# Side-chain swaps in a nanobody against a TonB C-terminal domain-containing protein

The target, a TonB C-terminal domain-containing protein from Flavipsychrobacter stenotrophus: MKYLFLVATLTISSVASAQTTPPGGVSITQAGPKSPDSNGKTVYSFVEEMPGPSVDILEFLAKNIVYPDSARRRNIQGRVAIQFVVNEDGSLSDFKVVRGLGYGCDQEAIRVLKSMPLWKQAKQNGKAVKVLYTQPITFKLQ

The starting binder, a 114-residue nanobody: QVQLVESGGGLVQAGGSLRLSCAASGSTDDLFFMGWYRQAPGKQRELVAAINFDGDIYYADSVKGRFTLSRDNAKNTVYLQMNSLKPEDTAVYYCNVFSYGPYWGQGTQVTVSS

Co-folded model of the target and the binder:
């Protein structure tokens, strides 16, 4: 079945290690709509003008993260990756933990992201659009 | 601070190939969203190719089938393999990492002679 073959090629383990996608293989998977948001609205993976924080995010995170007591006591350090939708107005929604650290860090990462000022809008052909975005957040003890 | 080092540009005849590299170092250990832009003289900067956390890859229509983006997460490096180069590919190529803000490299010149 042509469609089953295409789904099978999406299982190539290119995320966990350095790998290239052969020309014409998974690279045929164009940047474009990723999936609907929680309200069924179109969300894109890539657009002409990608969104981004409106502030220096490393500085913002350094000032605003409250290290969870459970993580600090256990010397838990590492990276959390939070996926969310950047909306047309720059607001963030539909938060999902795609790489967790536990010990309260995942919840704190989401809390801090929710506290950010509006992000720079993503635009396609001059029109604001929704984009799926993944933000790494590092928890490091001093 | 995040530092970006682009390399691999140069002069090549039409039909030739180049491989660009962009290595990220400094305050970030991951390349969750990294891409290549280019700017030709008198034109605005345009997105050429990018890869996100999920491994989804974008190519501009003008480069599909000729350019291949790849990522080496262990080295925090993204590569752009450019084949079948055309004079219209002549530009300064810039690497960008948006996951930690709009960090840009200094650019690498690609010149394709006819």
């Amino acid at each position: 079945m042509k469609y089953l073959f295409l789904v099978a090629t999406l299982t190539i383990s290119s995320v966990a290690s350095a790998q290239t996608t052969p020309p014409g293989g998974v690279s045929i998977t164009q940047a474009g709509p990723k999936s609907p948001d929680s309200n069924g609205k179109t969300v894109y993976s890539f657009v002409e003008e990608m969104p981004g924080p409106s502030v220096d995010i490393l500085e913002f995170l350094a000032k605003n993260i409250v290290y969870p007591d459970s993580a600090r006591r256990r010397n838990i350090q590492g990276r959390v990756a939070i996926q969310f939708v950047v909306n047309e107005d720059g607001s963030l929604s539909d938060f999902k933990v795609v790489r967790g650290l536990g010990y309260g860090c995942d919840q704190e990462a989401i809390r801090v992201l929710k506290s950010m000022p509006l992000w720079k809008q993503a635009k396609q052909n001059g029109k604001a659009v929704k984009v799926l975005y993944t933000q790494p957040i590092t928890f490091k003890l001093q | 601070q995040v530092q970006l080092v682009e390399s691999g540009g140069g002069l090549v005849q039409a039909g030739g190939s180049l491989r660009l590299s962009c290595a990220a170092s400094g305050s970030t250990d991951d390349l969750f969203f990294m891409g290549w832009y280019r700017q030709a003289p008198g034109k605005q900067r345009e997105l050429v190719a990018a890869i996100n956390f999920d491994g989804d890859i974008y190519y501009a229509d003008s480069v599909k089938g000729r350019f291949t983006l790849s990522r080496d997460n262990a080295k925090n490096t993204v590569y752009l393999q450019m084949n079948s180069l055309k004079p219209e590919d002549t530009a300064v190529y810039y690497c960008n990492v948006f996951s930690y803000g709009p960090y840009w490299g200094q650019g690498t010149q690609v010149t394709v002679s006819s």

The site spans a loop, strands and a helix of the target. In the loop, Phe46 meets binder Phe33, Ala50, Asn52 and Tyr58, while Met50 meets binder Phe33 and Phe98. CDR3 makes backbone hydrogen bonds to target strand residues Tyr133 and Gln135, and its Tyr100 reaches Leu58 in the target helix.

Every structure and outcome here is computed, with nothing measured. Numbering is sequential along each chain and follows no antibody scheme.

## 1. F98I+S99G

The model reports impaired binding for F98I+S99G. In the starting design, binder Phe98 lies against target Met50, and binder positions 98 and 99 make backbone hydrogen bonds to the target strand. The variant cannot be placed reliably. Losing the ring may cost packing, and glycine may loosen that backbone, but the effects cannot be separated.

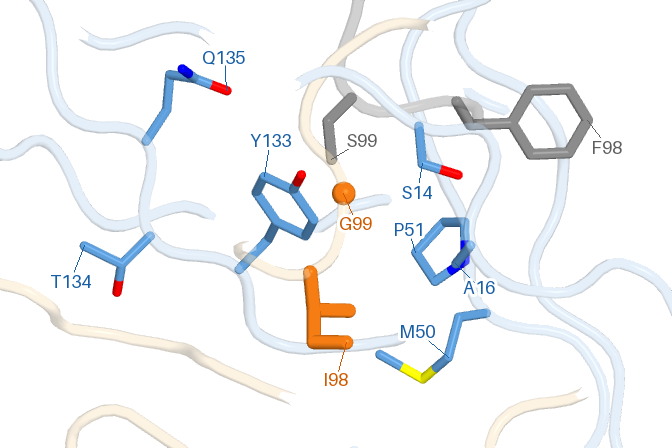
F98I+S99G near target Met50, Tyr133 and Gln135, with old side chains gray, new ones orange and target residues blue. These views use one predicted model apiece and draw its polar contacts as dashes; the text goes by what most predictions agree on, which may be fewer bonds.

## 2. F32Y+N52Q+F98R

For F32Y+N52Q+F98R, predicted binding deteriorates. Binder Phe32, Asn52 and Phe98 originally rest on target Pro136, Phe46 and Met50, respectively. The swaps add a hydroxyl, a longer amide and a charge at these nonpolar contacts, but no trustworthy pose emerges to show which matters.

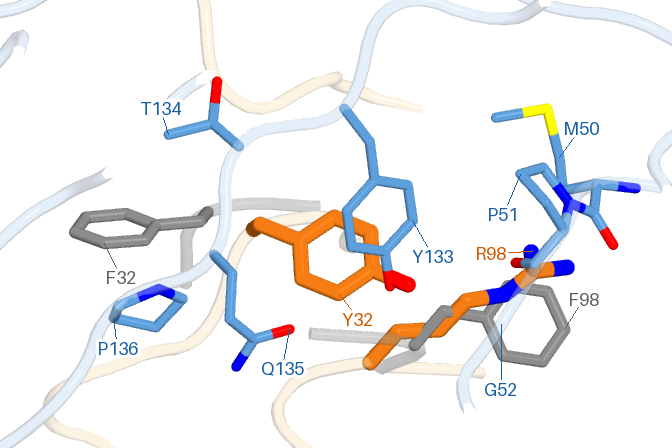
F32Y and F98R laid onto the earlier pose, near target Met50, Tyr133 and Pro136.

## 3. Y58S

In the prediction, Y58S appears to compromise binding. Binder Tyr58 sits against target Phe46, and with serine there the model finds no dependable placement. This lone swap suggests that the ring supplies packing that a small polar side chain cannot.

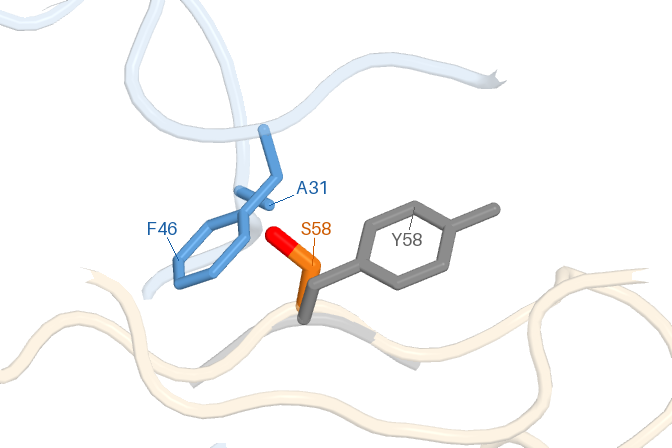
Y58S laid onto the earlier pose, beside target Ala31 and Phe46.

## 4. F32Y+F98R+Y100Q

Under F32Y+F98R+Y100Q, predicted binding is better, making this the running best. In a shifted pose, binder Tyr32 keeps target Pro136, adds Ala81 and Thr134, and hydrogen-bonds to Arg99. Binder Arg98 leaves target Met50 but still bonds to Tyr133, and binder Phe53 loses target Ala81.

Where binder Tyr100 touched target Leu58 and Pro136, glutamine lies against Leu58, Leu61, Ile137 and Thr138. It makes a backbone hydrogen bond to Gln135 and bonds to both the backbone and side chain of Thr138. An amide, able to donate and accept hydrogen bonds, plausibly suits this strand. The other two swaps also occur in variant 2, so the difference points to adding Y100Q, keeping binder Asn52, or both.

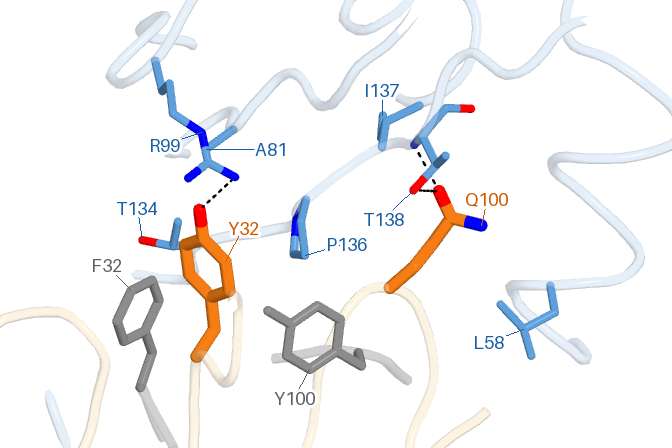
Y100Q and F32Y near target Leu58, Arg99, Pro136 and Thr138, with the old binder laid onto the new pose.

## 5. T28V+P102N

Computed binding is tighter for T28V+P102N, and both swaps carry forward. Binder position 28 has no stable target contact either way, and Asn102 gives up proline's faint touch on target Ile57. Elsewhere, binder Arg98 gains a hydrogen bond to the backbone of target Pro51. Removing proline may let CDR3 settle differently, though neither swap is tested alone.

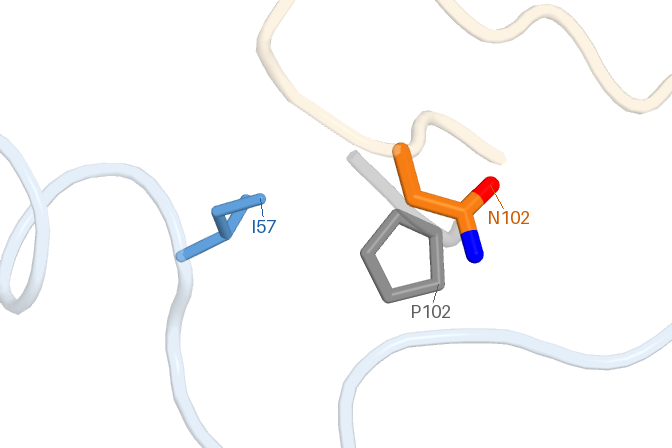
P102N beside target Ile57.

## 6. Y32F+F33H

Model output for Y32F+F33H shows impaired binding. Without its hydroxyl, binder residue 32 still touches target Arg99 but no longer hydrogen-bonds to it. Binder His33 only grazes target Phe46, where phenylalanine covered both Phe46 and Met50. The pose shifts, and binder Arg98 loses its bond to target Pro51. A smaller, more polar ring at 33 probably suits this greasy patch less, but either swap could contribute.

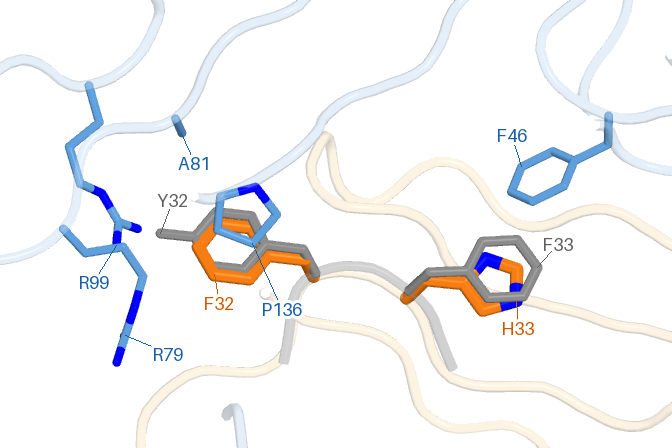
Y32F+F33H near target Phe46, Arg99 and Pro136, with the old binder laid onto the new pose.

## 7. G101N

With G101N, modelled binding deteriorates. Binder Gly101 skims target Ile57 and Leu58, whereas asparagine settles against Leu58 in a shifted pose. The added contact brings no benefit, perhaps because the loop needs glycine's small size or backbone freedom.

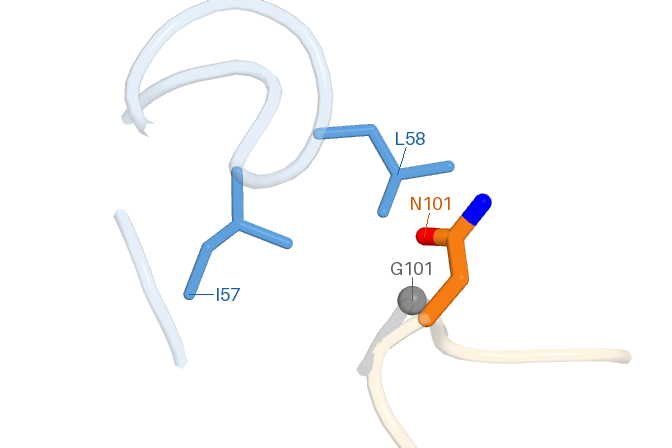
G101N beside target Ile57 and Leu58.

## 8. F33Y+Q100Y

F33Y+Q100Y is predicted to compromise binding. Binder Tyr33 retains target Phe46 and Met50, although the pose is different. Binder Tyr100 lies along the target helix and still bonds to the Thr138 backbone, but the bonds to Gln135 and the Thr138 side chain disappear. That loss may explain the result, though the new hydroxyl at 33 could also matter.

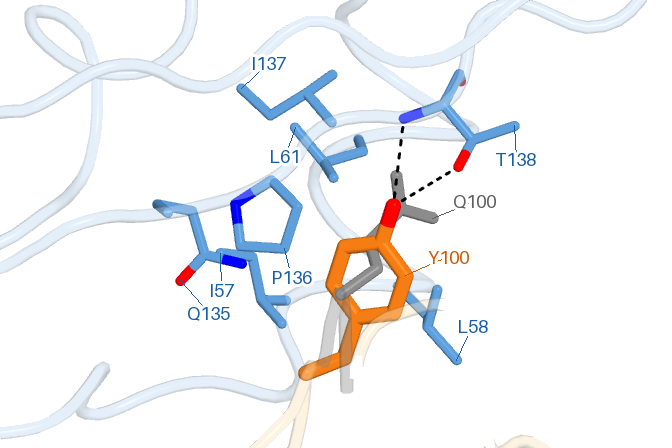
Q100Y among target Ile57, Leu58, Leu61, Gln135 and Thr138.

## 9. G101V

Under G101V, expected binding is worse. Binder Val101 merely brushes target Ile57, losing glycine's light touch on Leu58. As the pose shifts, binder Asp30 loses its salt bridge to target Arg79, Arg98 its bond to target Pro51, and Gln100 its contact with target Leu61. A side chain at 101 again seems to displace the binder.

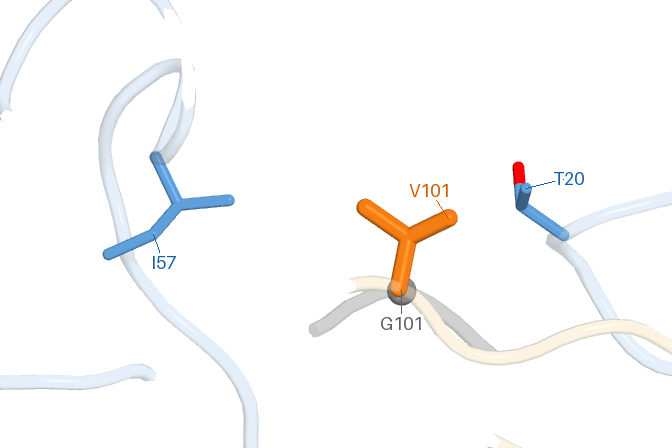
G101V near target Thr20 and Ile57, with the old binder laid onto the new pose.

## 10. F33W+N52S

Computed binding is far weaker for F33W+N52S. Binder Trp33 still covers target Phe46 and Met50, but Ser52 loses asparagine's contact with Phe46, and the pose moves. The larger ring may crowd the site, the shorter serine may leave a gap, or both.

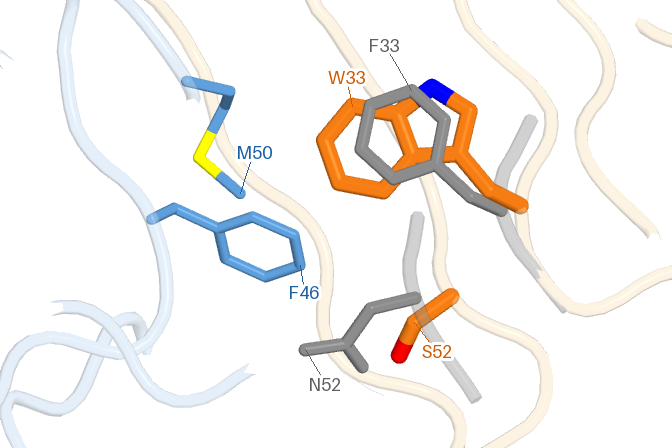
F33W+N52S near target Phe46 and Met50, with the old binder laid onto the new pose.

## 11. N52Y+Y58N

The model gives severely impaired binding for N52Y+Y58N. In the running best, binder Asn52 and Tyr58 both flank target Phe46, and Tyr58 also meets target Gln30. Exchanging their side chains leaves no credible pose, suggesting that it matters where the ring and the small amide sit.

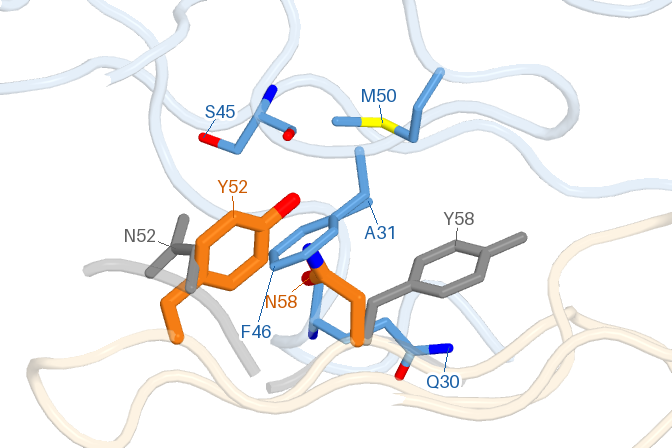
N52Y+Y58N laid onto the earlier pose, near target Gln30, Ala31 and Phe46.

## 12. M34T

With M34T, predicted binding improves, and the swap joins the running best. Neither methionine nor threonine at this CDR1 position makes lasting contact with the target, so contacts do not explain the gain. An indirect effect on neighboring binder Tyr32 and Phe33 is possible.

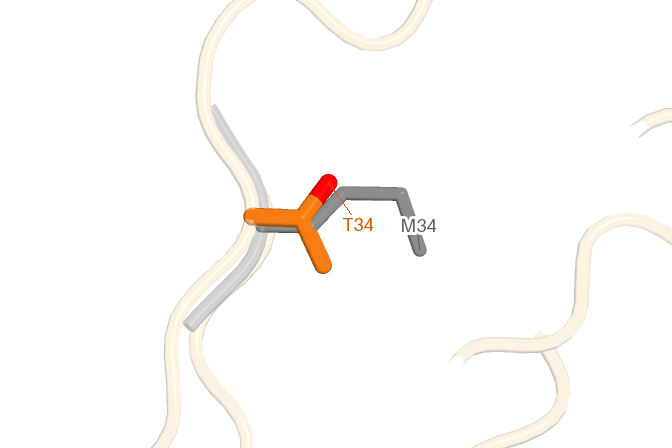
M34T, with no target residue close enough to draw.

## 13. Q100N+G101F

In the model, Q100N+G101F appears to compromise binding badly. The pose is different: binder Asn100 keeps target Leu58 and bonds to target Asp56, but loses glutamine's bonds to Gln135 and Thr138. Binder Phe101 rests on target Val55 and Asp56 instead of skimming the helix. The shorter amide may fall short of the strand, and the ring may push the loop aside.

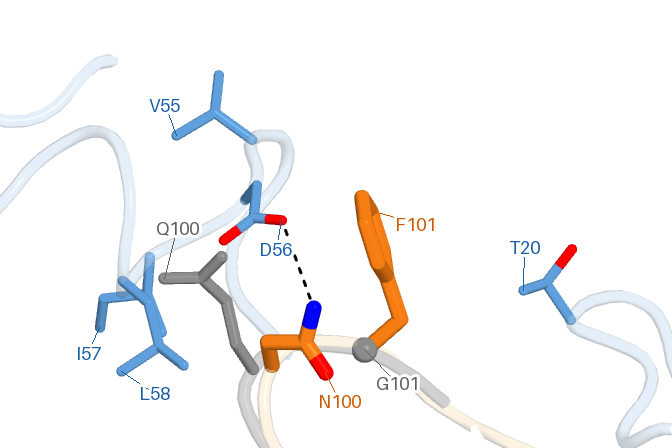
Q100N+G101F near target Val55, Asp56 and Leu58, with the old binder laid onto the new pose.

## 14. D30L+Y58F

Under D30L+Y58F, modelled binding is better, and both swaps are kept. Binder Phe58 holds the same target residues as tyrosine did, Ala31 and Phe46, so the hydroxyl seems dispensable. Binder Asp30, by now salt-bridged to target Arg99, becomes a leucine with no stable partner. The pose shifts, and hydrogen bonds from binder Tyr32 to target Arg99 and from binder Arg98 to target Tyr133 vanish. These contacts leave the gain unexplained.

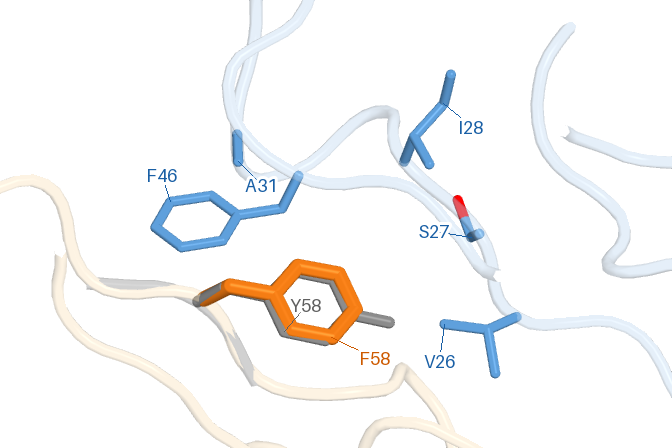
Y58F near target Ala31 and Phe46, with the old binder laid onto the new pose.

## 15. L31I

Computed binding is much weaker for L31I. Binder Leu31 only grazes target Arg99, and isoleucine has no persistent contact. The shifted pose adds some packing elsewhere, but separates binder Tyr32 from target Arg79 and breaks the bond from binder Asp54 to target Gln83. Branching next to the backbone may reshape CDR1.

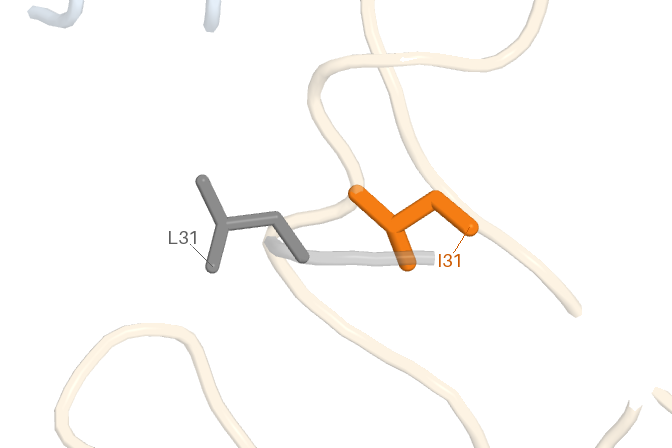
L31I, with the old binder laid onto the new pose and no target residue close enough to draw.

## 16. L31W+D54Y

Model output for L31W+D54Y shows greatly impaired binding. Binder Trp31, like leucine, hardly reaches target Arg99. Binder Tyr54 keeps aspartate's hydrogen bond to target Gln83 and adds one to Thr134. The contacts do not account for the drop, though two bulkier side chains may drive the accompanying shift in pose.

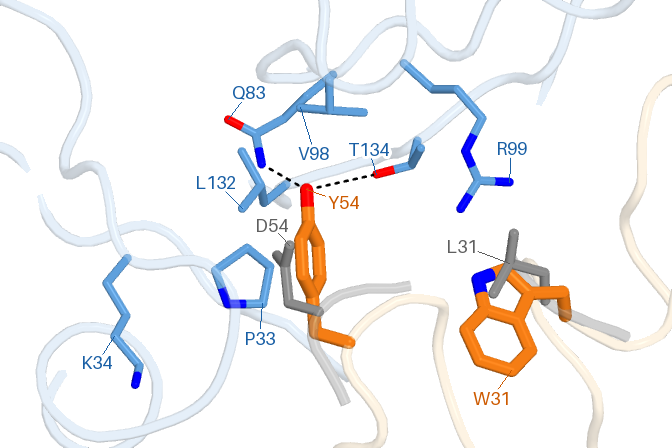
L31W+D54Y near target Gln83, Arg99 and Thr134.

## The best design and what this target favors

Variant 14 is the overall best, with far better predicted binding than the start and a confidently modelled interface. It carries T28V+D30L+F32Y+M34T+Y58F+F98R+Y100Q+P102N.

Its sequence: QVQLVESGGGLVQAGGSLRLSCAASGSVDLLYFTGWYRQAPGKQRELVAAINFDGDIFYADSVKGRFTLSRDNAKNTVYLQMNSLKPEDTAVYYCNVRSQGNYWGQGTQVTVSS

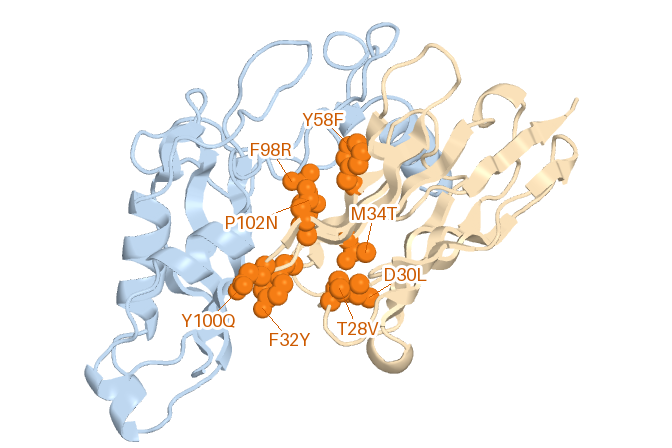
The whole final complex, with the target pale blue, the binder pale orange and side chains that differ from the start as orange spheres.

The predictions favor enclosing target Phe46 with binder Phe33, Leu47, Ala50, Asn52, Asp56 and an aromatic ring at 58. The ring at 58 has the most direct support. Every replacement at 33 or 52 fares worse, though always alongside other swaps.

Along the target strand and helix, they favor a CDR3 that combines hydrogen bonds with packing. Binder Gln100 bonds to target Gln135 and Thr138 while touching Leu58 and Leu61, binder Ser99 also bonds to Gln135, and binder Arg98 links target Pro51 and Tyr133. Nearby, binder Tyr32 and Phe53 cover the strands around target Thr134. Binder Asp54 bonds to target Gln83, and binder Asp29 and Asp56, both untested, form salt bridges with target Arg79 and Lys34.

Positions with little contact also count: the predictions prefer binder Gly101, Leu31 and Thr34, each backed by a single swap. They argue against a small polar residue at 58, a side chain at 101 and isoleucine at 31, and less directly against replacing Gln100 or resizing the side chains at 33 and 52.